# Side-chain swaps in a nanobody against a Bacteroidota ribonuclease regulator domain

An exposed phenylalanine on a helix marked the site on the target, a regulator of ribonuclease activity B domain-containing protein from Bacteroidota. All structures and binding effects reported here were inferred by computation, not observed.

Target sequence: MQTDLTQLKSIFIKMNEDGFDTKSSLKWSFYFIDTRKDKLELLFRELKDYNYVIEKFDFNKDDEWVLQVSKIDSLTPEKLHKRNIAFNELADFYDAKLYDGWDVEKL

Starting nanobody: QVQLVETGGGLVQPGGSLRLSCTASGFTISDHLMNWVRQAPGKGLEWLSRIRLDEIYIKYADSVKGRFTISRDNAKNTLYLQMNSLQPDDTAVYFCARGFPLLADEDDGKVSWGQGTQVTVSS

Folding the sequences together gives this model.
Amino acid sequence: MQTDLTQLKSIFIKMNEDGFDTKSSLKWSFYFIDTRKDKLELLFRELKDYNYVIEKFDFNKDDEWVLQVSKIDSLTPEKLHKRNIAFNELADFYDAKLYDGWDVEKL
Amino acid sequence: QVQLVETGGGLVQPGGSLRLSCTASGFTISDHLMNWVRQAPGKGLEWLSRIRLDEIYIKYADSVKGRFTISRDNAKNTLYLQMNSLQPDDTAVYFCARGFPLLADEDDGKVSWGQGTQVTVSS
Repeated sequence: MQTDLTQLKSIFIKMNEDGFDTKSSLKWSFYFIDTRKDKLELLFRELKDYNYVIEKFDFNKDDEWVLQVSKIDSLTPEKLHKRNIAFNELADFYDAKLYDGWDVEKL
Repeated sequence: QVQLVETGGGLVQPGGSLRLSCTASGFTISDHLMNWVRQAPGKGLEWLSRIRLDEIYIKYADSVKGRFTISRDNAKNTLYLQMNSLQPDDTAVYFCARGFPLLADEDDGKVSWGQGTQVTVSS
């Protein structure tokens, strides 16, 4: 689940080779999972103050809620690493099952 | 005007107890994630405890678990930290904070801080 900084630096290099301009603004998504919707709703109330929006919030085939939040941002490997640490701690605080990682897409 | 004011610090002997208060103005503490954080001399910030939703969600750092208790009085809009069995390495400036401090450096600065209160544990 948690990718270390060295791995993130390598991922960013590959992303730029594949045509993502990681220095530009991109749409970054982050995923949280739990069996209870209300825990994820409380978690989102915290993220709302940091300009995150709900991209998708659905019940999946494994009987779990998946909260996808997004933000338009310019992230570096170092910033994303800190973000991953913060989101793992936020999920732990609300007793959510896990922070499931991130994704990125072009605008 | 969001303000947080810490009080209750002071000098205490090892093994002693103190209760810190953080009075909030400009917002209602029961609507927010609230924290206690400390900074020992020459060291970085150390998160201690976090509370949300009328004590349903409470976490402690391992270094203070069992000795420190976070609580709040919503009628007084005040956050508390009860500190028992104090040791010299608990000497620090203690701050309360609104928000999620791990996000403070990367996002718009939505974390609000008090000015701190000094706690000194000395024999």

Residues are numbered sequentially along each chain, not by an antibody scheme. The binder's CDR1 and CDR2 loops surrounded that phenylalanine, target Phe93, while CDR3 lay across target Tyr50 and Ala86. Each step was compared with the reference, the best design up to that point.

## Around target Phe93 and Glu46

The first step made Arg50→Leu + Gly99→Asn. Binder Arg50 had rested on target Phe93, and binder Gly99 had grazed target Glu46 and Tyr50. Relative to the reference, the variant was predicted to bind worse. It had no reliable pose, and neither swap could be blamed alone.

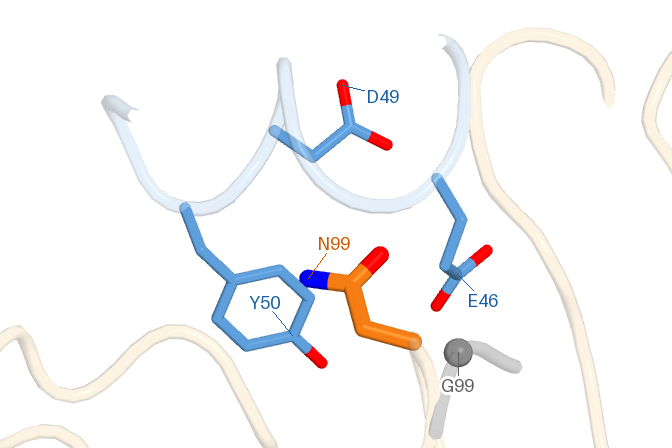
Gly99→Asn is shown with the old residue in gray, the new one in orange, and target Glu46, Asp49 and Tyr50 in blue. In every panel, a dashed line is a polar contact in that particular model; a bond that most other predictions lack is treated as absent in the text.

Tyr57→Glu replaced a ring that lay against target Leu42, Phe93 and Tyr94. Once the swap was made, the predicted interaction was undermined. The new contacts were uncertain, but a carboxylate would be a poor cover for this largely nonpolar patch.

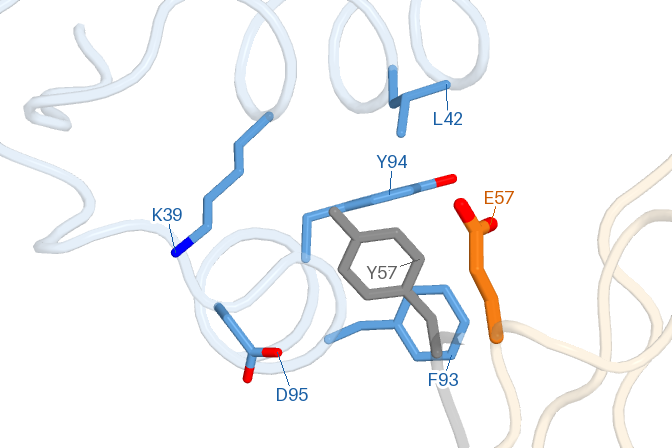
Tyr57→Glu is shown with target Lys39, Leu42, Phe93, Tyr94 and Asp95.

Leu53→Arg + Phe100→Tyr came next. Binder Leu53 had touched target Leu42, while binder Phe100 had contacted target Ala86, Glu89 and Leu90 and made a backbone hydrogen bond to target Tyr50. Modelled binding was weaker than that of the reference. No dependable complex emerged; either swap may have brought polarity to a surface suited to hydrocarbon.

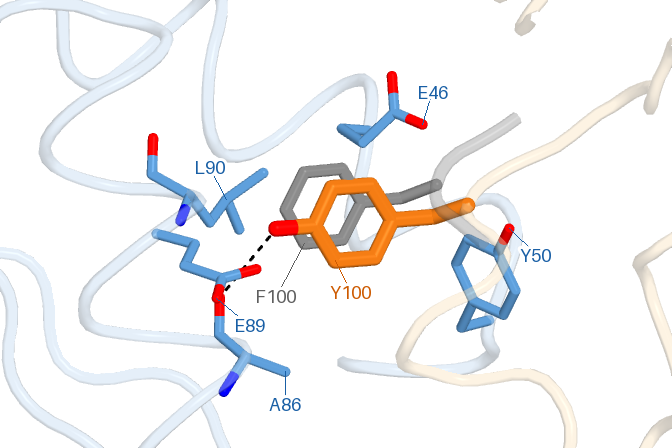
Phe100→Tyr is shown with target Glu46, Tyr50, Ala86, Glu89 and Leu90.

Leu33→Asn + Arg50→Met changed two binder residues on target Phe93, of which the leucine also met target Glu46. Predicted affinity went down. The binder could not be placed reliably, so poorer packing around the target's ring remained only a possible cause.

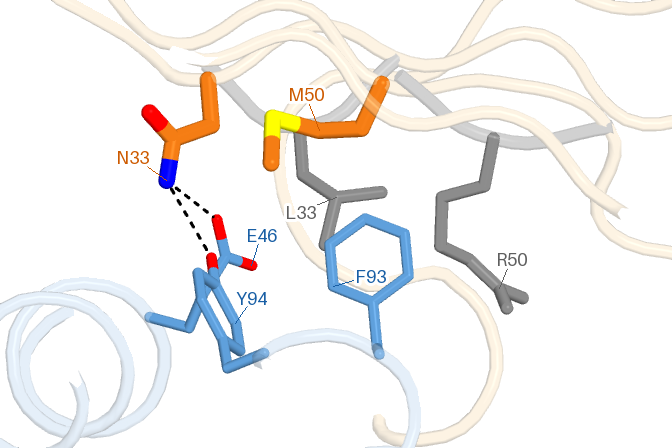
Leu33→Asn + Arg50→Met is shown with target Glu46, Phe93 and Tyr94.

Arg52→Leu replaced a side chain that formed a salt bridge with target Glu46 and lay on target Phe93 and Tyr94, though near the like charge of target Arg45. Computed affinity declined, and the starting design remained the reference. The pose was unresolved, but the salt bridge was probably worth more than any relief from repulsion.

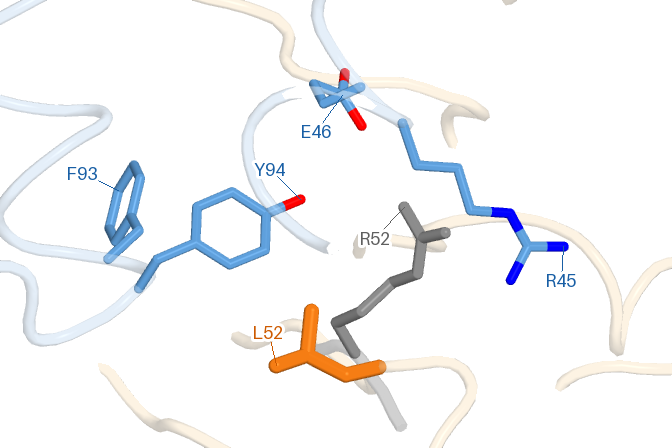
Arg52→Leu is shown with target Arg45, Glu46, Phe93 and Tyr94.

## CDR3 against the target helices

Leu102→Pro altered a binder residue touching target Ala86 and Glu89. According to the structural model, the swap increased predicted binding, and it was carried forward. The proline touched only target Ala86, while binder Arg50 gained a salt bridge to target Glu89. Proline may have stiffened the loop or left the glutamate more accessible.

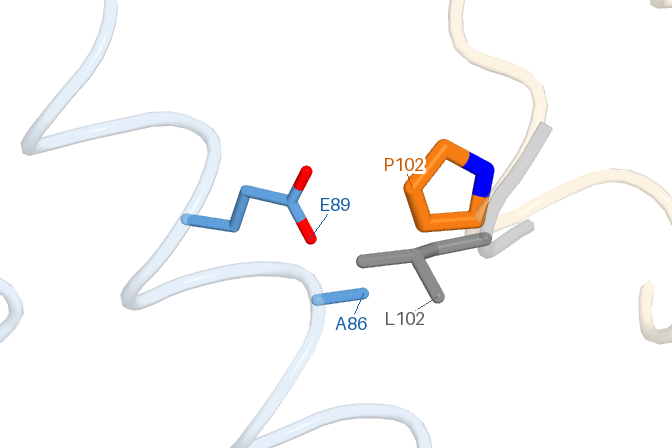
Leu102→Pro is shown with target Ala86 and Glu89.

Gly99→Met added a long side chain where the binder had only brushed target Glu46 and Tyr50. Relative to the new reference, the variant was expected to bind far worse. No credible pose was found, suggesting that the position lacked room or needed glycine's backbone freedom.

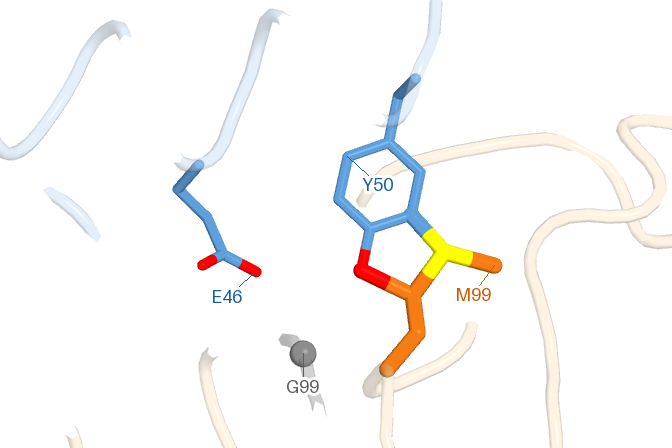
Gly99→Met is shown with target Glu46 and Tyr50.

## CDR2 on the aromatic patch

Arg52→Phe + Tyr57→Ile exchanged the binder arginine that engaged target Glu46 and Phe93 and the tyrosine that covered target Phe93 and Tyr94. With both swaps made, the predicted interaction was severely undermined. The geometry was uncertain, but the nonpolar replacements apparently did not make up for the salt bridge, the tyrosine ring or both.

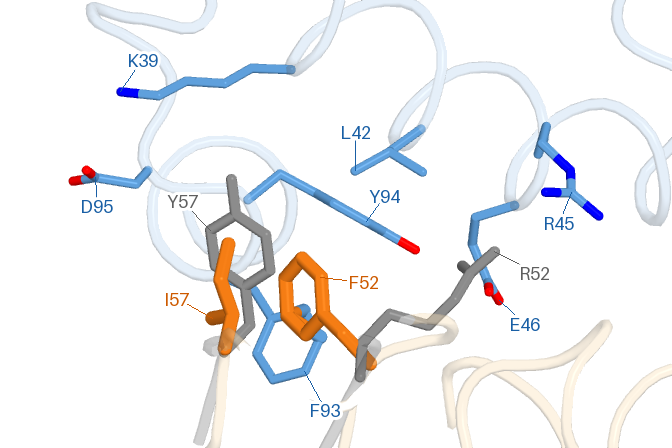
Arg52→Phe + Tyr57→Ile is shown with target residues including Leu42, Arg45, Glu46, Phe93 and Tyr94.

Tyr57→Trp + Lys59→Tyr changed the same tyrosine along with a binder lysine that rested on target Phe93 and paired with target Asp92 and Asp95. Modelled binding was much weaker than that of the reference, with no trustworthy pose. Lost charge pairing or tryptophan's bulk could each have been responsible.

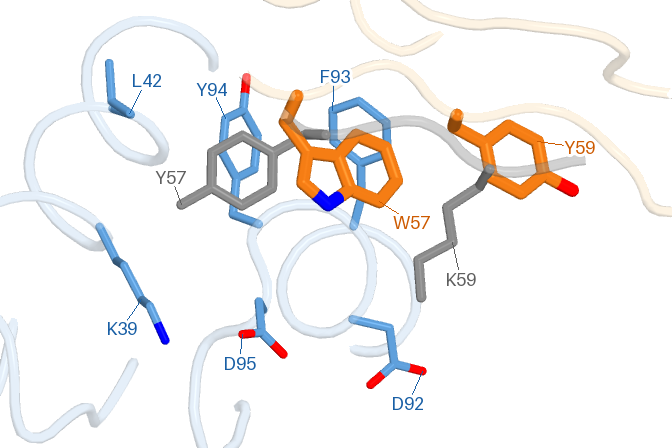
Tyr57→Trp + Lys59→Tyr is shown with target residues including Asp92, Phe93, Tyr94 and Asp95.

Tyr57→Asp put a short acid in place of the ring on target Phe93 and Tyr94. Predicted affinity went down sharply. Contacts could not be assigned, but as with glutamate, lost aromatic packing and added charge near target Asp95 were plausible causes.

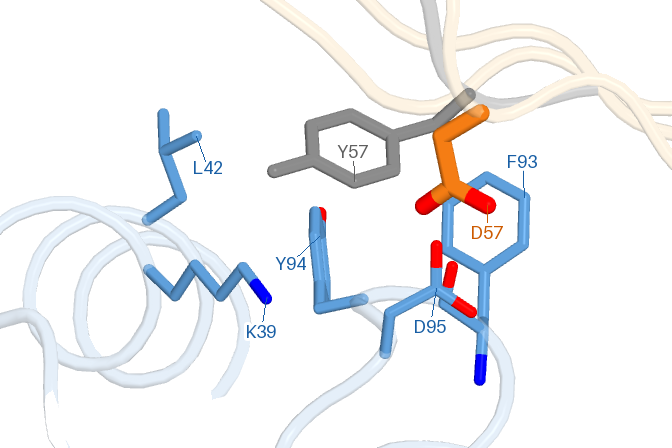
Tyr57→Asp is laid onto the earlier design's pose, with target Lys39, Leu42, Phe93, Tyr94 and Asp95.

## Around target Tyr50 and Glu46

Leu103→Gln changed a binder residue nestled against target Tyr50, Ala86 and Phe87. Computed affinity declined. Glutamine made no lasting contact, and the backbone hydrogen bond from binder Phe100 to target Tyr50 disappeared. Binder Pro102 and Glu106 also left target Ala86 and Arg83, respectively, suggesting that the leucine had anchored the loop.

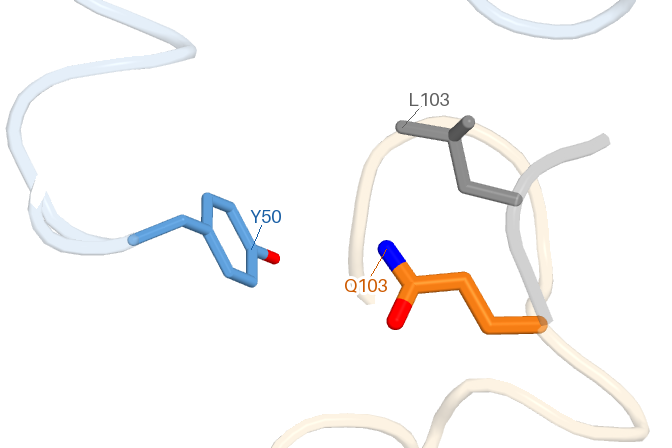
Leu103→Gln is shown with target Tyr50, the old binder laid onto the new pose.

Leu53→Val + Gly99→Ile altered the binder's contact with target Leu42 and the glycine skirting target Glu46 and Tyr50. The pair was predicted to decrease binding greatly and gave no settled pose. This fitted the other replacements of binder Gly99, although valine's share was not isolated.

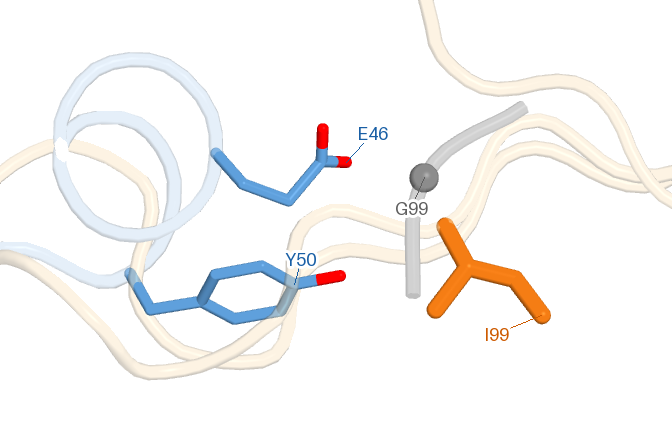
Gly99→Ile is laid onto the earlier design's pose, with target Glu46 and Tyr50.

Leu33→Arg introduced a positive charge where leucine had met target Glu46 and Phe93. The variant was predicted to bind far worse than the reference. Its placement was unreliable; despite the nearby target acids, the position seemed to suit a compact nonpolar side chain, consistent with the earlier asparagine variant.

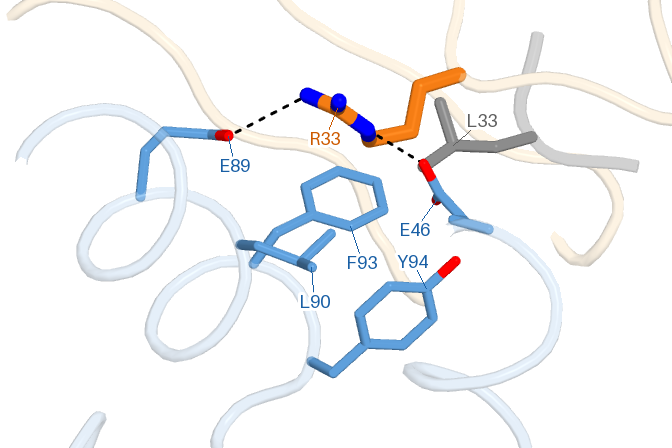
Leu33→Arg is shown with target Glu46, Glu89, Leu90, Phe93 and Tyr94.

## The rim near target Asp49

In Ile56→Lys + Lys110→Ala, binder Ile56 had made no persistent contact, while binder Lys110 had lain on target Asp49 and Tyr50. Once these swaps were made, the predicted interaction was strengthened, and both joined the reference. The alanine still touched target Tyr50, and the new lysine sat near the like charge of target Arg36. Binder Phe100 gained a backbone hydrogen bond to target Glu46 and binder Glu106 reached target Tyr52, but binder Arg50 lost its bridge to target Glu89. CDR3 may have settled more closely, though these mixed changes did not clearly explain the gain.

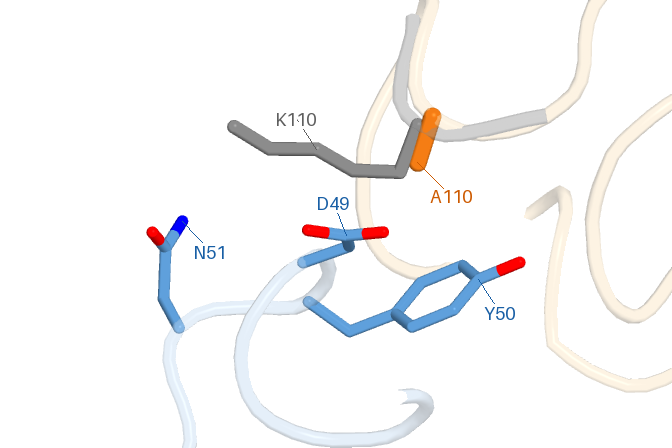
Lys110→Ala is shown with target Asp49, Tyr50 and Asn51.

His32→Glu + Asp107→Asn changed a binder histidine without a stable target contact and an aspartate hydrogen-bonded to target Asn51. Modelled binding was stronger than that of the reference, and both swaps were kept. The glutamate likewise found no stable partner, whereas the asparagine hydrogen-bonded to the backbone of target Asp49 and leaned on target Tyr50. Binder Phe100 and Glu106 also closed onto that tyrosine, and binder Arg50 regained its salt bridge. A neutral hydrogen-bond donor may have suited this acidic rim, but neither swap was tested alone.

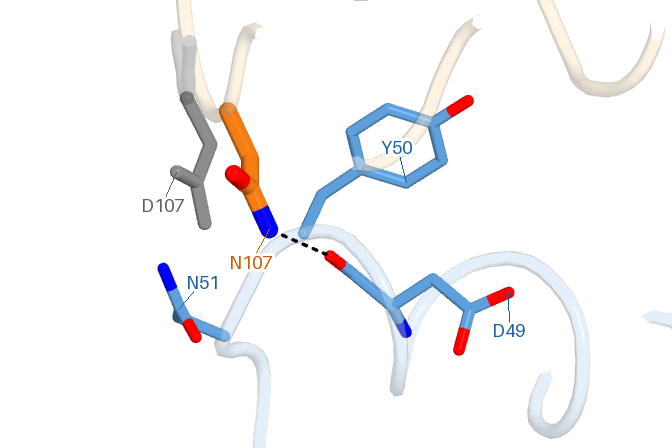
Asp107→Asn is shown with target Asp49, Tyr50 and Asn51.

Ala110→Ser added a hydroxyl to a binder residue now touching target Asp49 and Tyr50. Predicted affinity went down. Serine hydrogen-bonded to the backbone of target Asp49 but gave up alanine's packing, and binder Glu32 came near the like charge of that aspartate. Binder Arg50 lost its bridge to target Glu89, and binder Glu106 left target Tyr50. The new bond apparently did not repay these costs.

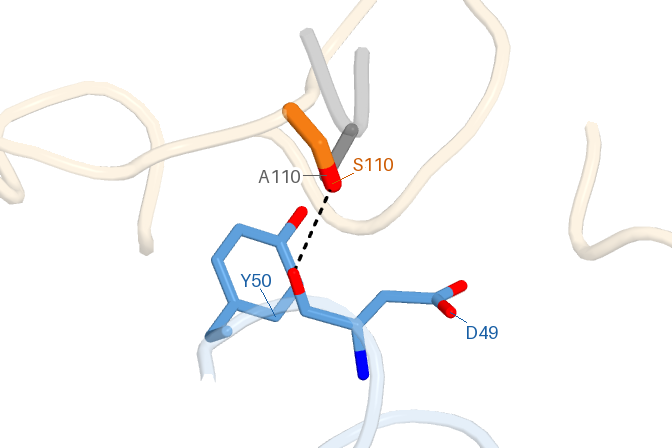
Ala110→Ser is shown with target Asp49 and Tyr50.

## The whole interface

The best design carried His32→Glu + Ile56→Lys + Leu102→Pro + Asp107→Asn + Lys110→Ala. It was predicted to bind far better than the starting nanobody, with a confidently modelled interface.

Final nanobody: QVQLVETGGGLVQPGGSLRLSCTASGFTISDELMNWVRQAPGKGLEWLSRIRLDEKYIKYADSVKGRFTISRDNAKNTLYLQMNSLQPDDTAVYFCARGFPPLADENDGAVSWGQGTQVTVSS

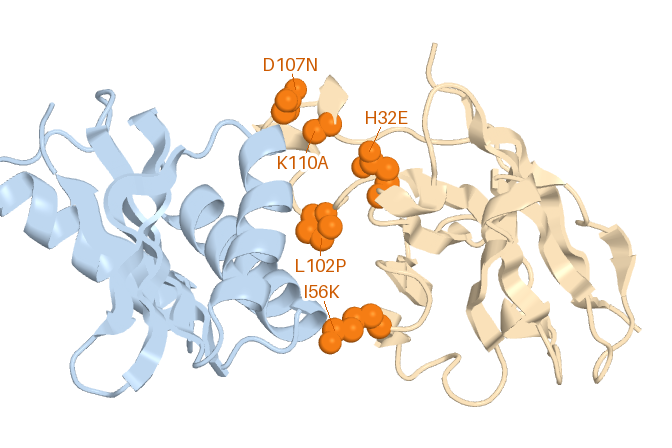
The final complex is shown with the target in pale blue, the binder in pale orange, and side chains that differ from the start as orange spheres.

Around target Phe93, the predictions favored keeping the binder's nonpolar Leu33, aromatic Tyr57, and positive Arg52 paired with target Glu46. Binder Arg50 and Lys59 supplied salt bridges to target Glu89 and Asp95, and binder Leu53 and Phe100 supplied nonpolar packing, although these four were only changed in paired swaps.

Over target Tyr50 and Ala86, the predictions favored a CDR3 with glycine at 99, proline at 102 and a hydrophobic anchor at 103. The preferred loop also had a neutral amide at 107 and a small nonpolar residue at 110, each introduced alongside another swap. The models disfavored acids at binder position 57, arginine at 33, loss of the charge at 52, added bulk at 99, and polar replacements for binder Leu103 or Ala110.